Changes to an antibody Fv against a Photobacterium metal-binding protein

The antibody covered one face of a helix on this Photobacterium metal-binding protein, together with the neighboring loops and a short strand. That surface mixed exposed hydrophobic side chains with glutamines, glutamates and lysines. Structures and outcomes alike were computed, so everything said here about binding is a prediction.

Target: MNTFHAHDILNLLIESDTPYTLATLKTEVVDKFGADATFYTCKLKDLSIEQLLQFFVEKNKVTINDDIVTANIANMCHH

Starting Fv: VH: EVQLQESGPGLVKPGGSLSLSCAASGFTSSNYKRSWVRQTPERGLEWVAYIFDALGYSYAPSTVKGRFTVSRDNAKNTLYLQMNSLTSEDTAVYYCAAKSYKYGSIRDYWGQGTLVTVSS VL: DIQMTQSPASLSASVGDRVTITCRASENIDDDLAWYQQKPGKSPKLLVYNAKSLAEGVPSRFSGSGSGTDFSLTISSLQPEDFATYYCQHYLLDTHTFGSGTKLEIK

Here is the predicted structure of the unmutated complex.
């Protein structure tokens, strides 16, 4: 089953020593989770990586500046 | 500050095509979701297409899918809406809009709107 | 598709009143809901996003509440400049749907 929790992507961003671009993040997601991977939250399922990143940006969990994708750590504890 | 301006109004016959443009100024290196939203008194506001700049991801709802295509020219900071197979149902004021997700807050920018009339 | 039912369609109130308008989604949209204000002859303006978060520059008398299917926008003390039409909008996933609007008229 190729479905993973959305937080796994946030952890990937937080734990990396080097910044991800959108391209390098997508490559890493394919390498780590598979090309057919989908993602879920508490209430959403079957999200593509693009849909998940859109969700994260709209929820202020991720920012994308100059193609660099960063997790917003201050917002990880908000429910 | 971000400012958006739609191309001038359009008049087109049913079955025809029209391309709208929206010039942007003041964009920074931040993440924007750029949209086309239309409005009539009868139907109110209707979202008709968007593109998420940083992701290159675009979407149009089923009511206009296959007829409307959103695209962009990043060198000119311009958003386009190609509208084909137009009917009188497509007559509306069309707004260009952008949301900025910079610094963990959302700022919202809208053009002044441009009238598209589809009439024989 | 998710439908947005907005009520009331119109509302009359006096300056200083507390007003509440509501929006119901046909399916659970979590907190993927925005409120817009539109004054006659002007483009819409974002007031609230993610159900409860005020957009930049929006006065604190505006507040959003709710999650799931039932949402409301409250103006704690109505001002003359708040005369407008208010729209809710969901944005769960790819689709974005506006409610039909609530016209707020000042007595």
């Amino acid at each position: 089953m190729n479905t993973f929790h959305a937080h796994d992507i946030l952890n990937l961003l937080i734990e990396s020593d080097t910044p991800y671009t959108l391209a390098t993040l997508k490559t890493e997601v394919v390498d780590k989770f598979g090309a057919d991977a989908t993602f879920y939250t508490c209430k959403l399922k079957d999200l593509s990586i693009e849909q998940l990143l859109q969700f994260f940006v709209e929820k202020n969990k991720v920012t994308i500046n100059d193609d660099i994708v960063t997790a917003n750590i201050a917002n990880m504890c908000h429910h | 500050e971000v400012q958006l301006q739609e191309s001038g109004p359009g008049l087109v016959k049913p079955g025809g095509s029209l391309s709208l443009s929206c010039a942007a100024s003041g964009f920074t290196s931040s993440n924007y979701k750029r949209s086309w939203v239309r409005q009539t008194p009868e139907r109110g506001l209707e979202w008709v297409a968007y593109i998420f700049d940083a992701l290159g991801y675009s979407y149009a709802p089923s009511t206009v899918k296959g007829r409307f295509t959103v695209s962009r020219d990043n060198a000119k900071n311009t958003l386009y809406l190609q509208m084909n197979s137009l009917t009188s149902e497509d007559t509306a004021v069309y707004y260009c809009a952008a949301k900025s997700y910079k610094y963990g807050s959302i700022r919202d920018y809208w053009g002044q709107g441009t009238l598209v009339t589809v009439s024989s | 598709d998710i439908q947005m039912t907005q009520s009331p369609a119109s509302l009359s109130a006096s300056v200083g009143d507390r007003v509440t308008i509501t929006c119901r989604a046909s399916e659970n949209i979590d907190d993927d809901l925005a409120w817009y204000q539109q004054k006659p002859g002007k483009s819409p303006k974002l007031l609230v996003y993610n159900a409860k978060s005020l957009a930049e520059g929006v006065p604190s008398r505006f507040s959003g509440s709710g999650s799931g299917t039932d949402f409301s926008l409250t103006i704690s003390s109505l001002q003359p400049e708040d005369f407008a039409t208010y729209y809710c909008q969901h944005y769960l996933l790819d689709t974005h749907t506006f409610g039909s609007g609530t016209k707020l008229e000042i007595k």

H: and L: mark the antibody's heavy and light chains, each numbered sequentially, and unprefixed residues belong to the target. Each mutant was made from and compared with the baseline, the best design up to that point.

1. H:G104->S + L:D32->Y. The glycine's backbone in CDR-H3 hydrogen-bonded to N60, and the CDR-L1 aspartate formed a salt bridge with K59. Predicted affinity was essentially unchanged, and the baseline stayed. The serine made no lasting contact, while the tyrosine lay against F55 and K59, perhaps making up in packing for the lost polar interactions.

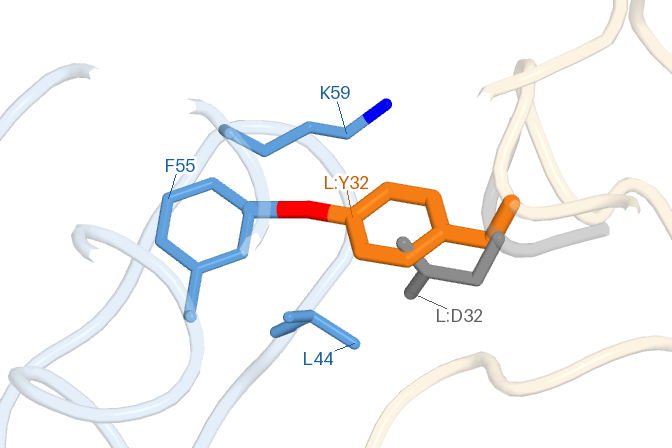
L:D32->Y beside L44, F55 and K59, with the old side chain gray, the new one orange and target residues blue. Each close-up shows one of several predicted models, with close polar atoms joined by dashes; the discussion ignores those that don't recur across predictions.

2. H:L55->K + L:D32->E. The CDR-H2 leucine nestled among L22, L53, Q54 and I64, and the aspartate paired with K59. Predicted affinity fell. No reliable binding mode emerged, so new contacts could not be read. A charge in that largely hydrophobic patch seemed the likelier culprit, since glutamate preserved the light-chain charge.

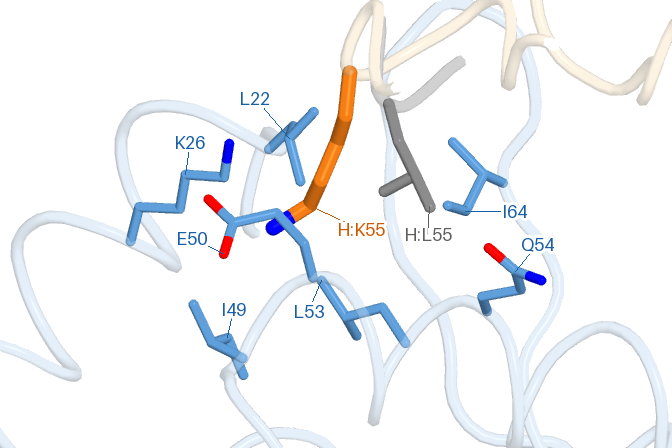
H:L55->K superimposed on the baseline pose, near L22, L53, Q54 and I64.

3. H:Y101->F. This CDR-H3 tyrosine rested against V57 and E58. The calculation showed no real preference, and the change was not kept. Phenylalanine touched the same residues, suggesting that the hydroxyl mattered little here. Elsewhere, H:F52 reached E58 and H:G104 lost its bond to N60.

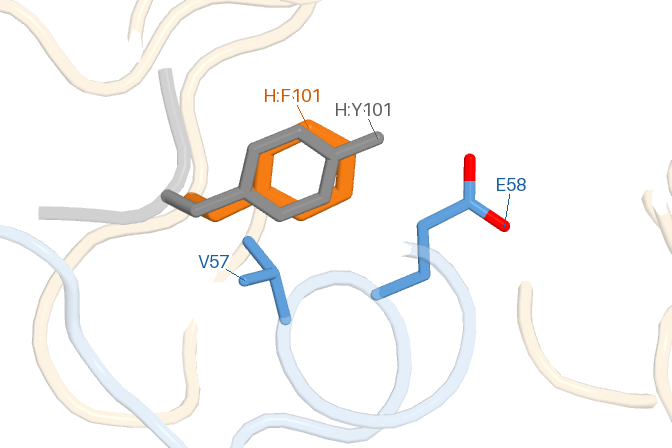
H:Y101->F beside V57 and E58.

4. L:D32->N + L:D94->G. These aspartates had bridged to K59 and hydrogen-bonded to Q51, respectively. Predicted affinity held about level, leaving the baseline in place. Asparagine still hydrogen-bonded to K59, the glycine made no stable contact, and L:L93 moved from L47 to Q51 and Q54. Neither acid appeared indispensable.

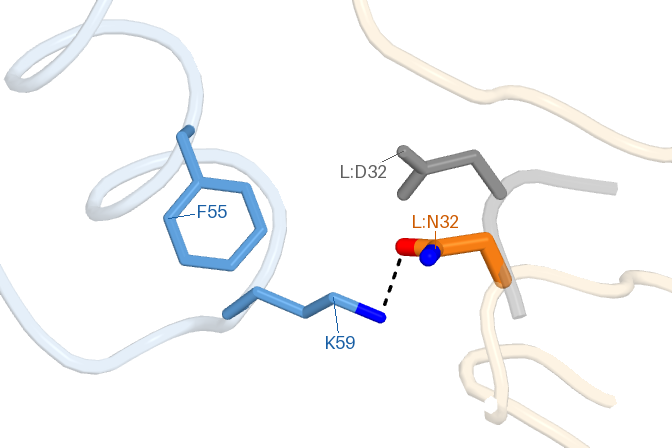
L:D32->N with F55 and K59.

5. L:L92->E. The CDR-L3 leucine leaned on L44, in the loop preceding the helix. The modelled interface improved, and this mutant became the baseline. Glutamate kept the L44 contact, and L:L93 left L47 for Q51, Q54 and F55, although L:N50 lost its bond to the E58 backbone. An acid may have suited the nearby K43, but the contacts did not clearly explain the gain.

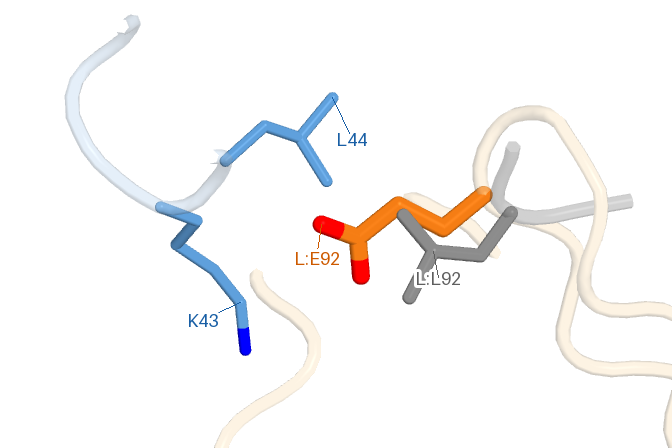
L:L92->E next to K43 and L44.

6. H:Y50->N + L:N28->D. The CDR-H2 tyrosine lay against Q54 and hydrogen-bonded to it, while the CDR-L1 asparagine made a backbone hydrogen bond with K43. This pair was disfavored by the calculation. The aspartate kept that bond and added a salt bridge to K43, but H:N50 no longer held the target. Losing the ring's reach probably outweighed an exposed ion pair.

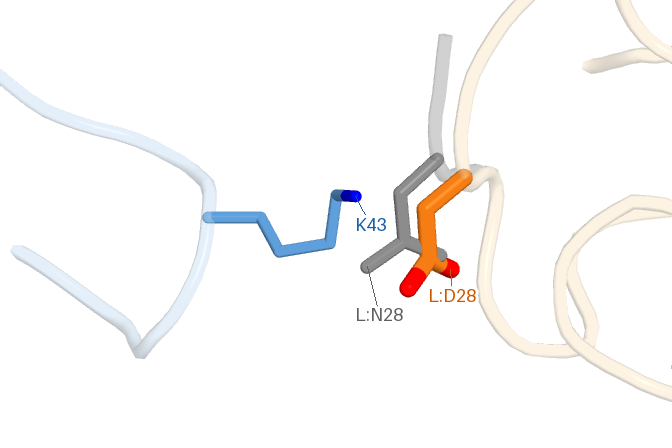
L:N28->D beside K43.

7. H:K33->G + H:Y57->I. The CDR-H1 lysine formed a salt bridge with E58, and the CDR-H2 tyrosine touched and hydrogen-bonded to Q51. Predicted affinity rose, and both changes were carried forward. Glycine made no contact, while isoleucine spanned E50, Q51 and Q54. H:Y50 switched its hydrogen bond from Q54 to E58, H:F52 reached E58, and H:L55 reached E50. Removing the long side chains may have let CDR-H2 settle against the helix, though their contributions could not be separated.

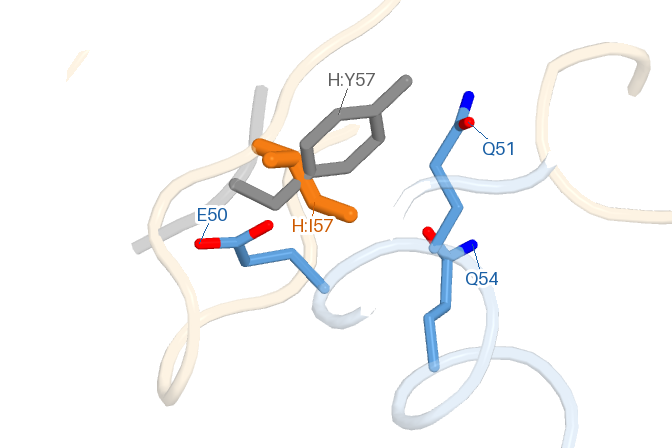
H:Y57->I with E50, Q51 and Q54.

8. H:L55->R + H:I57->T + L:I29->E. The leucine contacted L22, E50, L53 and Q54, H:I57 lay along E50, Q51 and Q54, and L:I29 only grazed K43. Predicted affinity fell sharply, and the antibody could not be placed with confidence. As in mutant 2, a positive charge at H:55 was suspect, although the glutamate might also have disturbed CDR-L1.

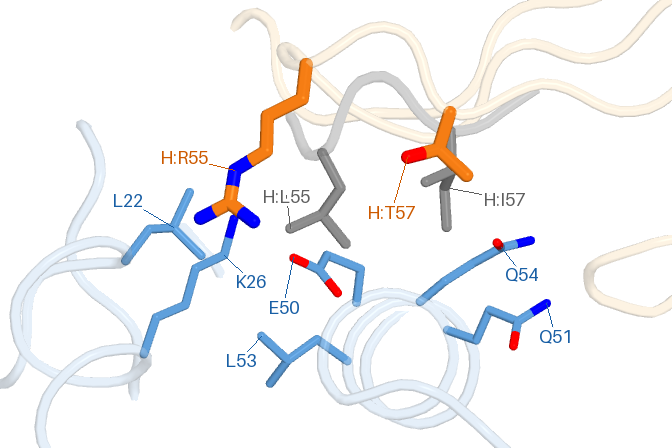
H:L55->R + H:I57->T overlaid on the baseline pose, with L22, E50, Q51, L53 and Q54.

9. H:Y50->H + H:I57->V. The tyrosine hydrogen-bonded to E58, and the isoleucine covered E50, Q51 and Q54. The modelled interface deteriorated badly. Histidine preserved the bond to E58, but valine touched only E50. H:N31 lost V57, H:F52 lost E58 and H:Y59 lost Q54, while L:N50 gained a bond to K59. Shrinking both side chains apparently loosened the heavy chain's fit along the helix.

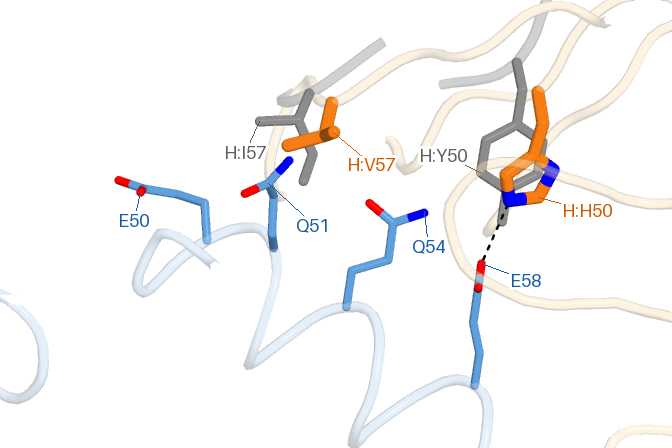
H:Y50->H + H:I57->V facing E50, Q51, Q54 and E58.

10. H:F52->Y. This CDR-H2 ring sat over Q54, V57 and E58, at the center of the site. Predicted affinity was lower with tyrosine. It retained only V57, and the contacts of H:N31 with V57 and H:Y59 with Q54 disappeared. There was probably little room for an added hydroxyl.

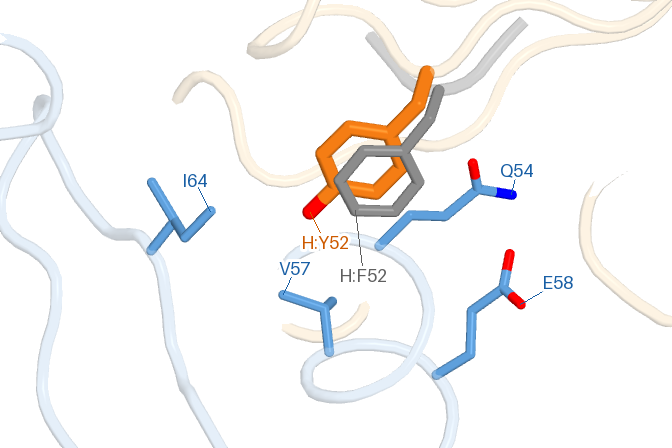
H:F52->Y among Q54, V57, E58 and I64.

11. H:S30->G + L:N28->R + L:E92->K. The serine brushed I64 and the asparagine brushed K43, while the glutamate touched L44 and by now bridged to K43. Predicted affinity stayed about the same, and the mutant was set aside. Glycine skimmed N65, arginine found no partner, and lysine scarcely reached L44. H:L55 traded E50 for I64, H:I57 lost Q51 and L:L93 lost L44. Tolerance of the charge reversal suggested that the L:E92 salt bridge was not essential.

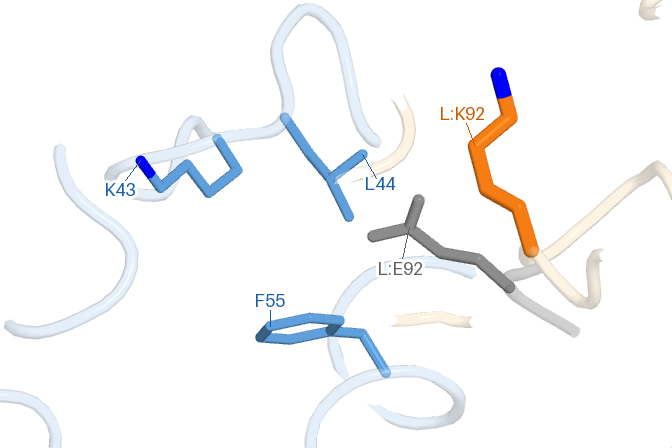
L:E92->K near K43, L44 and F55.

12. H:A54->V + H:Y101->F. The CDR-H2 alanine touched I64 on the strand, and the tyrosine touched V57 and E58. This combination was favored by the calculation and became the baseline. Valine stayed on I64, phenylalanine kept only E58, and L:L93 lost L44. A larger hydrophobic group plausibly covered I64 better, but the phenylalanine, neutral in mutant 3, could also have helped in this background.

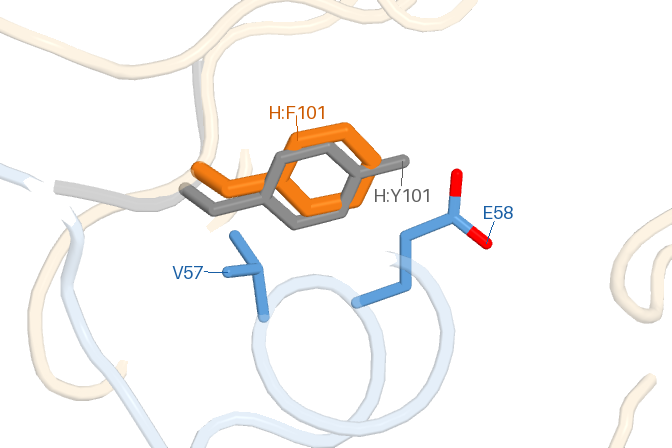
H:Y101->F alongside V57 and E58.

13. H:N31->I + L:L93->A. The CDR-H1 asparagine touched V57 and I64 and hydrogen-bonded to the I64 backbone. The leucine lay against Q51 and Q54, with a backbone hydrogen bond to the latter. Predicted affinity was much lower. Isoleucine made no steady contact, and alanine only brushed Q54 and E58. The antibody shifted, bringing H:Y32 onto V57 and E58 and H:F101 onto T63, while H:L55 left L22, L53 and Q54. Weakening anchors on both chains probably let it slide.

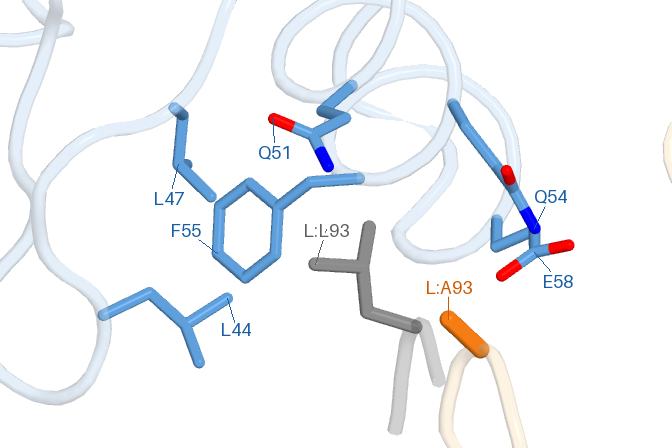
L:L93->A with L44, Q51, Q54, F55 and E58.

14. H:N31->D + H:D53->V. The asparagine held V57 and I64, whereas the CDR-H2 aspartate had no regular target partner. These changes were expected to reduce affinity. H:D31 touched I64 but lost V57 and the backbone bond, and the valine made no contact. A carboxylate cannot donate a hydrogen bond as an amide does, which may explain the loss, though the valine could have altered its own loop.

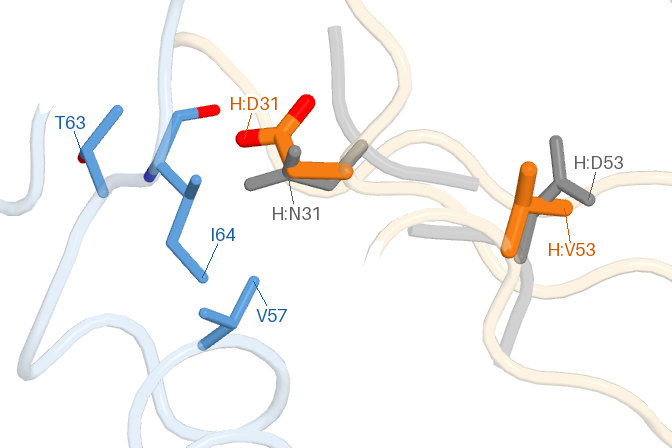
H:N31->D + H:D53->V near V57, T63 and I64.

15. H:F101->Y. The phenylalanine rested against E58, and this change restored the starting residue. Predicted affinity fell, so phenylalanine stayed. Tyrosine also touched E58, and the contacts offered no explanation. The comparison did indicate that phenylalanine had contributed to mutant 12, and that its value depended on the surrounding sequence.

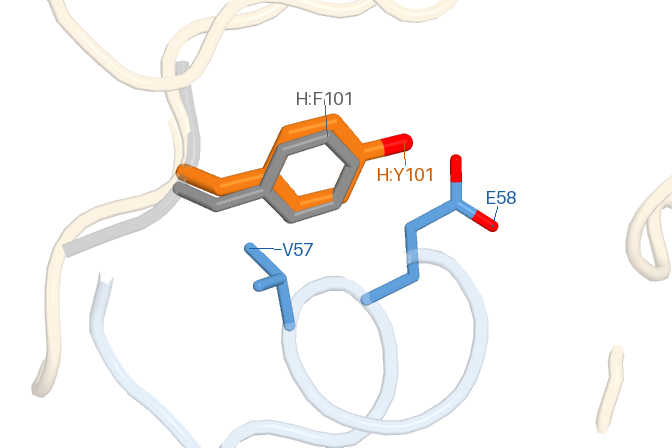
H:F101->Y beside V57 and E58.

16. H:N31->L + L:L93->K. The asparagine bonded to the I64 backbone, and the leucine lay across Q51 and Q54. The calculation strongly disfavored this mutant and gave no trustworthy placement. Leucine could not supply the amide's hydrogen bond, and lysine would have brought charge near F55. As in mutant 13, either position or both could have been responsible.

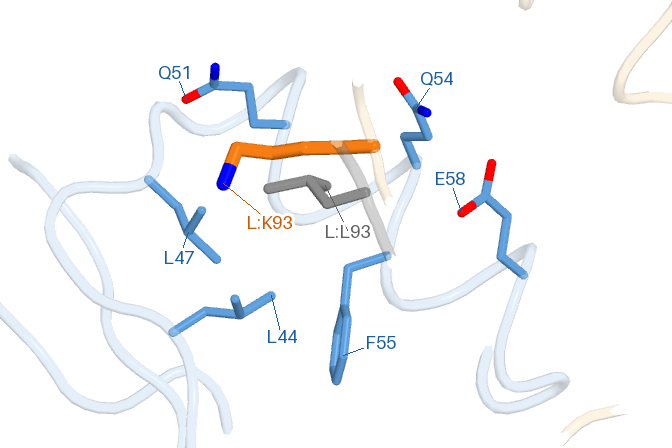
L:L93->K with L44, Q51, Q54, F55 and E58.

17. H:I57->T + L:D31->K + L:Y91->V. The isoleucine contacted E50, Q51 and Q54, the aspartate only just reached K59, and the tyrosine had no consistent target contact. Predicted affinity was higher, and all three changes were kept. Threonine still touched E50 and Q51 and now hydrogen-bonded to Q54. Neither new light-chain residue engaged the target, but H:L55 regained I64 and L:L93 regained L44. A branched side chain bearing a hydroxyl plausibly suited this polar stretch, which also made it an unlikely cause of the loss in mutant 8. Indirect light-chain effects could not be excluded.

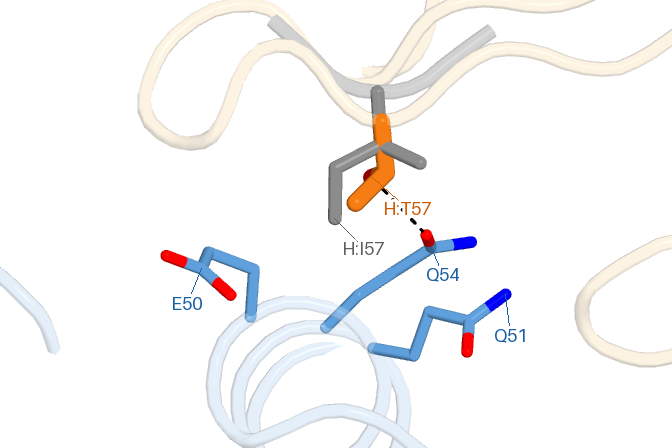
H:I57->T against E50, Q51 and Q54.

Mutant 17 was the best design overall, with a confidently modelled interface and much higher predicted affinity than the start. It carried H:K33->G + H:A54->V + H:Y57->T + H:Y101->F + L:D31->K + L:Y91->V + L:L92->E.

Final Fv: VH: EVQLQESGPGLVKPGGSLSLSCAASGFTSSNYGRSWVRQTPERGLEWVAYIFDVLGTSYAPSTVKGRFTVSRDNAKNTLYLQMNSLTSEDTAVYYCAAKSFKYGSIRDYWGQGTLVTVSS VL: DIQMTQSPASLSASVGDRVTITCRASENIDKDLAWYQQKPGKSPKLLVYNAKSLAEGVPSRFSGSGSGTDFSLTISSLQPEDFATYYCQHVELDTHTFGSGTKLEIK

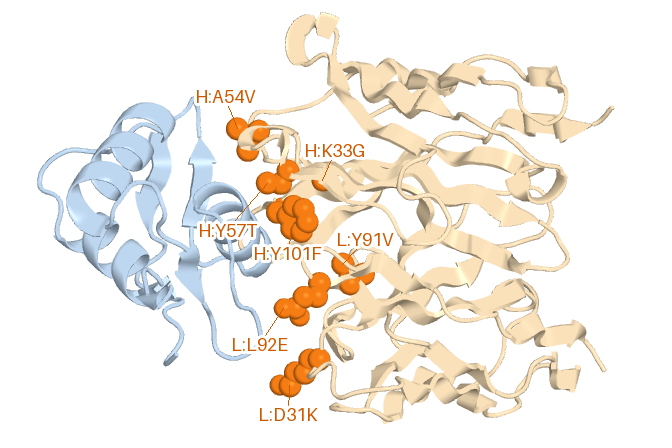
The final complex, with the target pale blue, the antibody pale orange and side chains that differ from the start as orange spheres.

For this target, the predictions favored close packing along the helix, led by CDR-H2. They preferred leucine at H:55 for the L22, L53 and I64 patch, a small hydrophobic residue at H:54 against I64, and phenylalanines at H:52 and H:101 around E58. The polar partners in the best model were an amide at H:31 for the I64 backbone, tyrosine at H:50 for E58, and threonine at H:57 and tyrosine at H:59 for Q54. On the light chain, leucine at L:93 covered L44, Q51, Q54 and F55, with glutamate preferred to leucine beside it at L:92.

Acids at L:30 and L:32 met K43 and K59, but several salt bridges proved dispensable in the models. The calculations argued against a hydroxyl on H:F52 or, in the later background, H:F101. Positive charge at H:55, smaller residues at H:50, and replacement of H:N31 or L:L93 also accompanied lower predicted affinity, although each was tested only alongside other changes.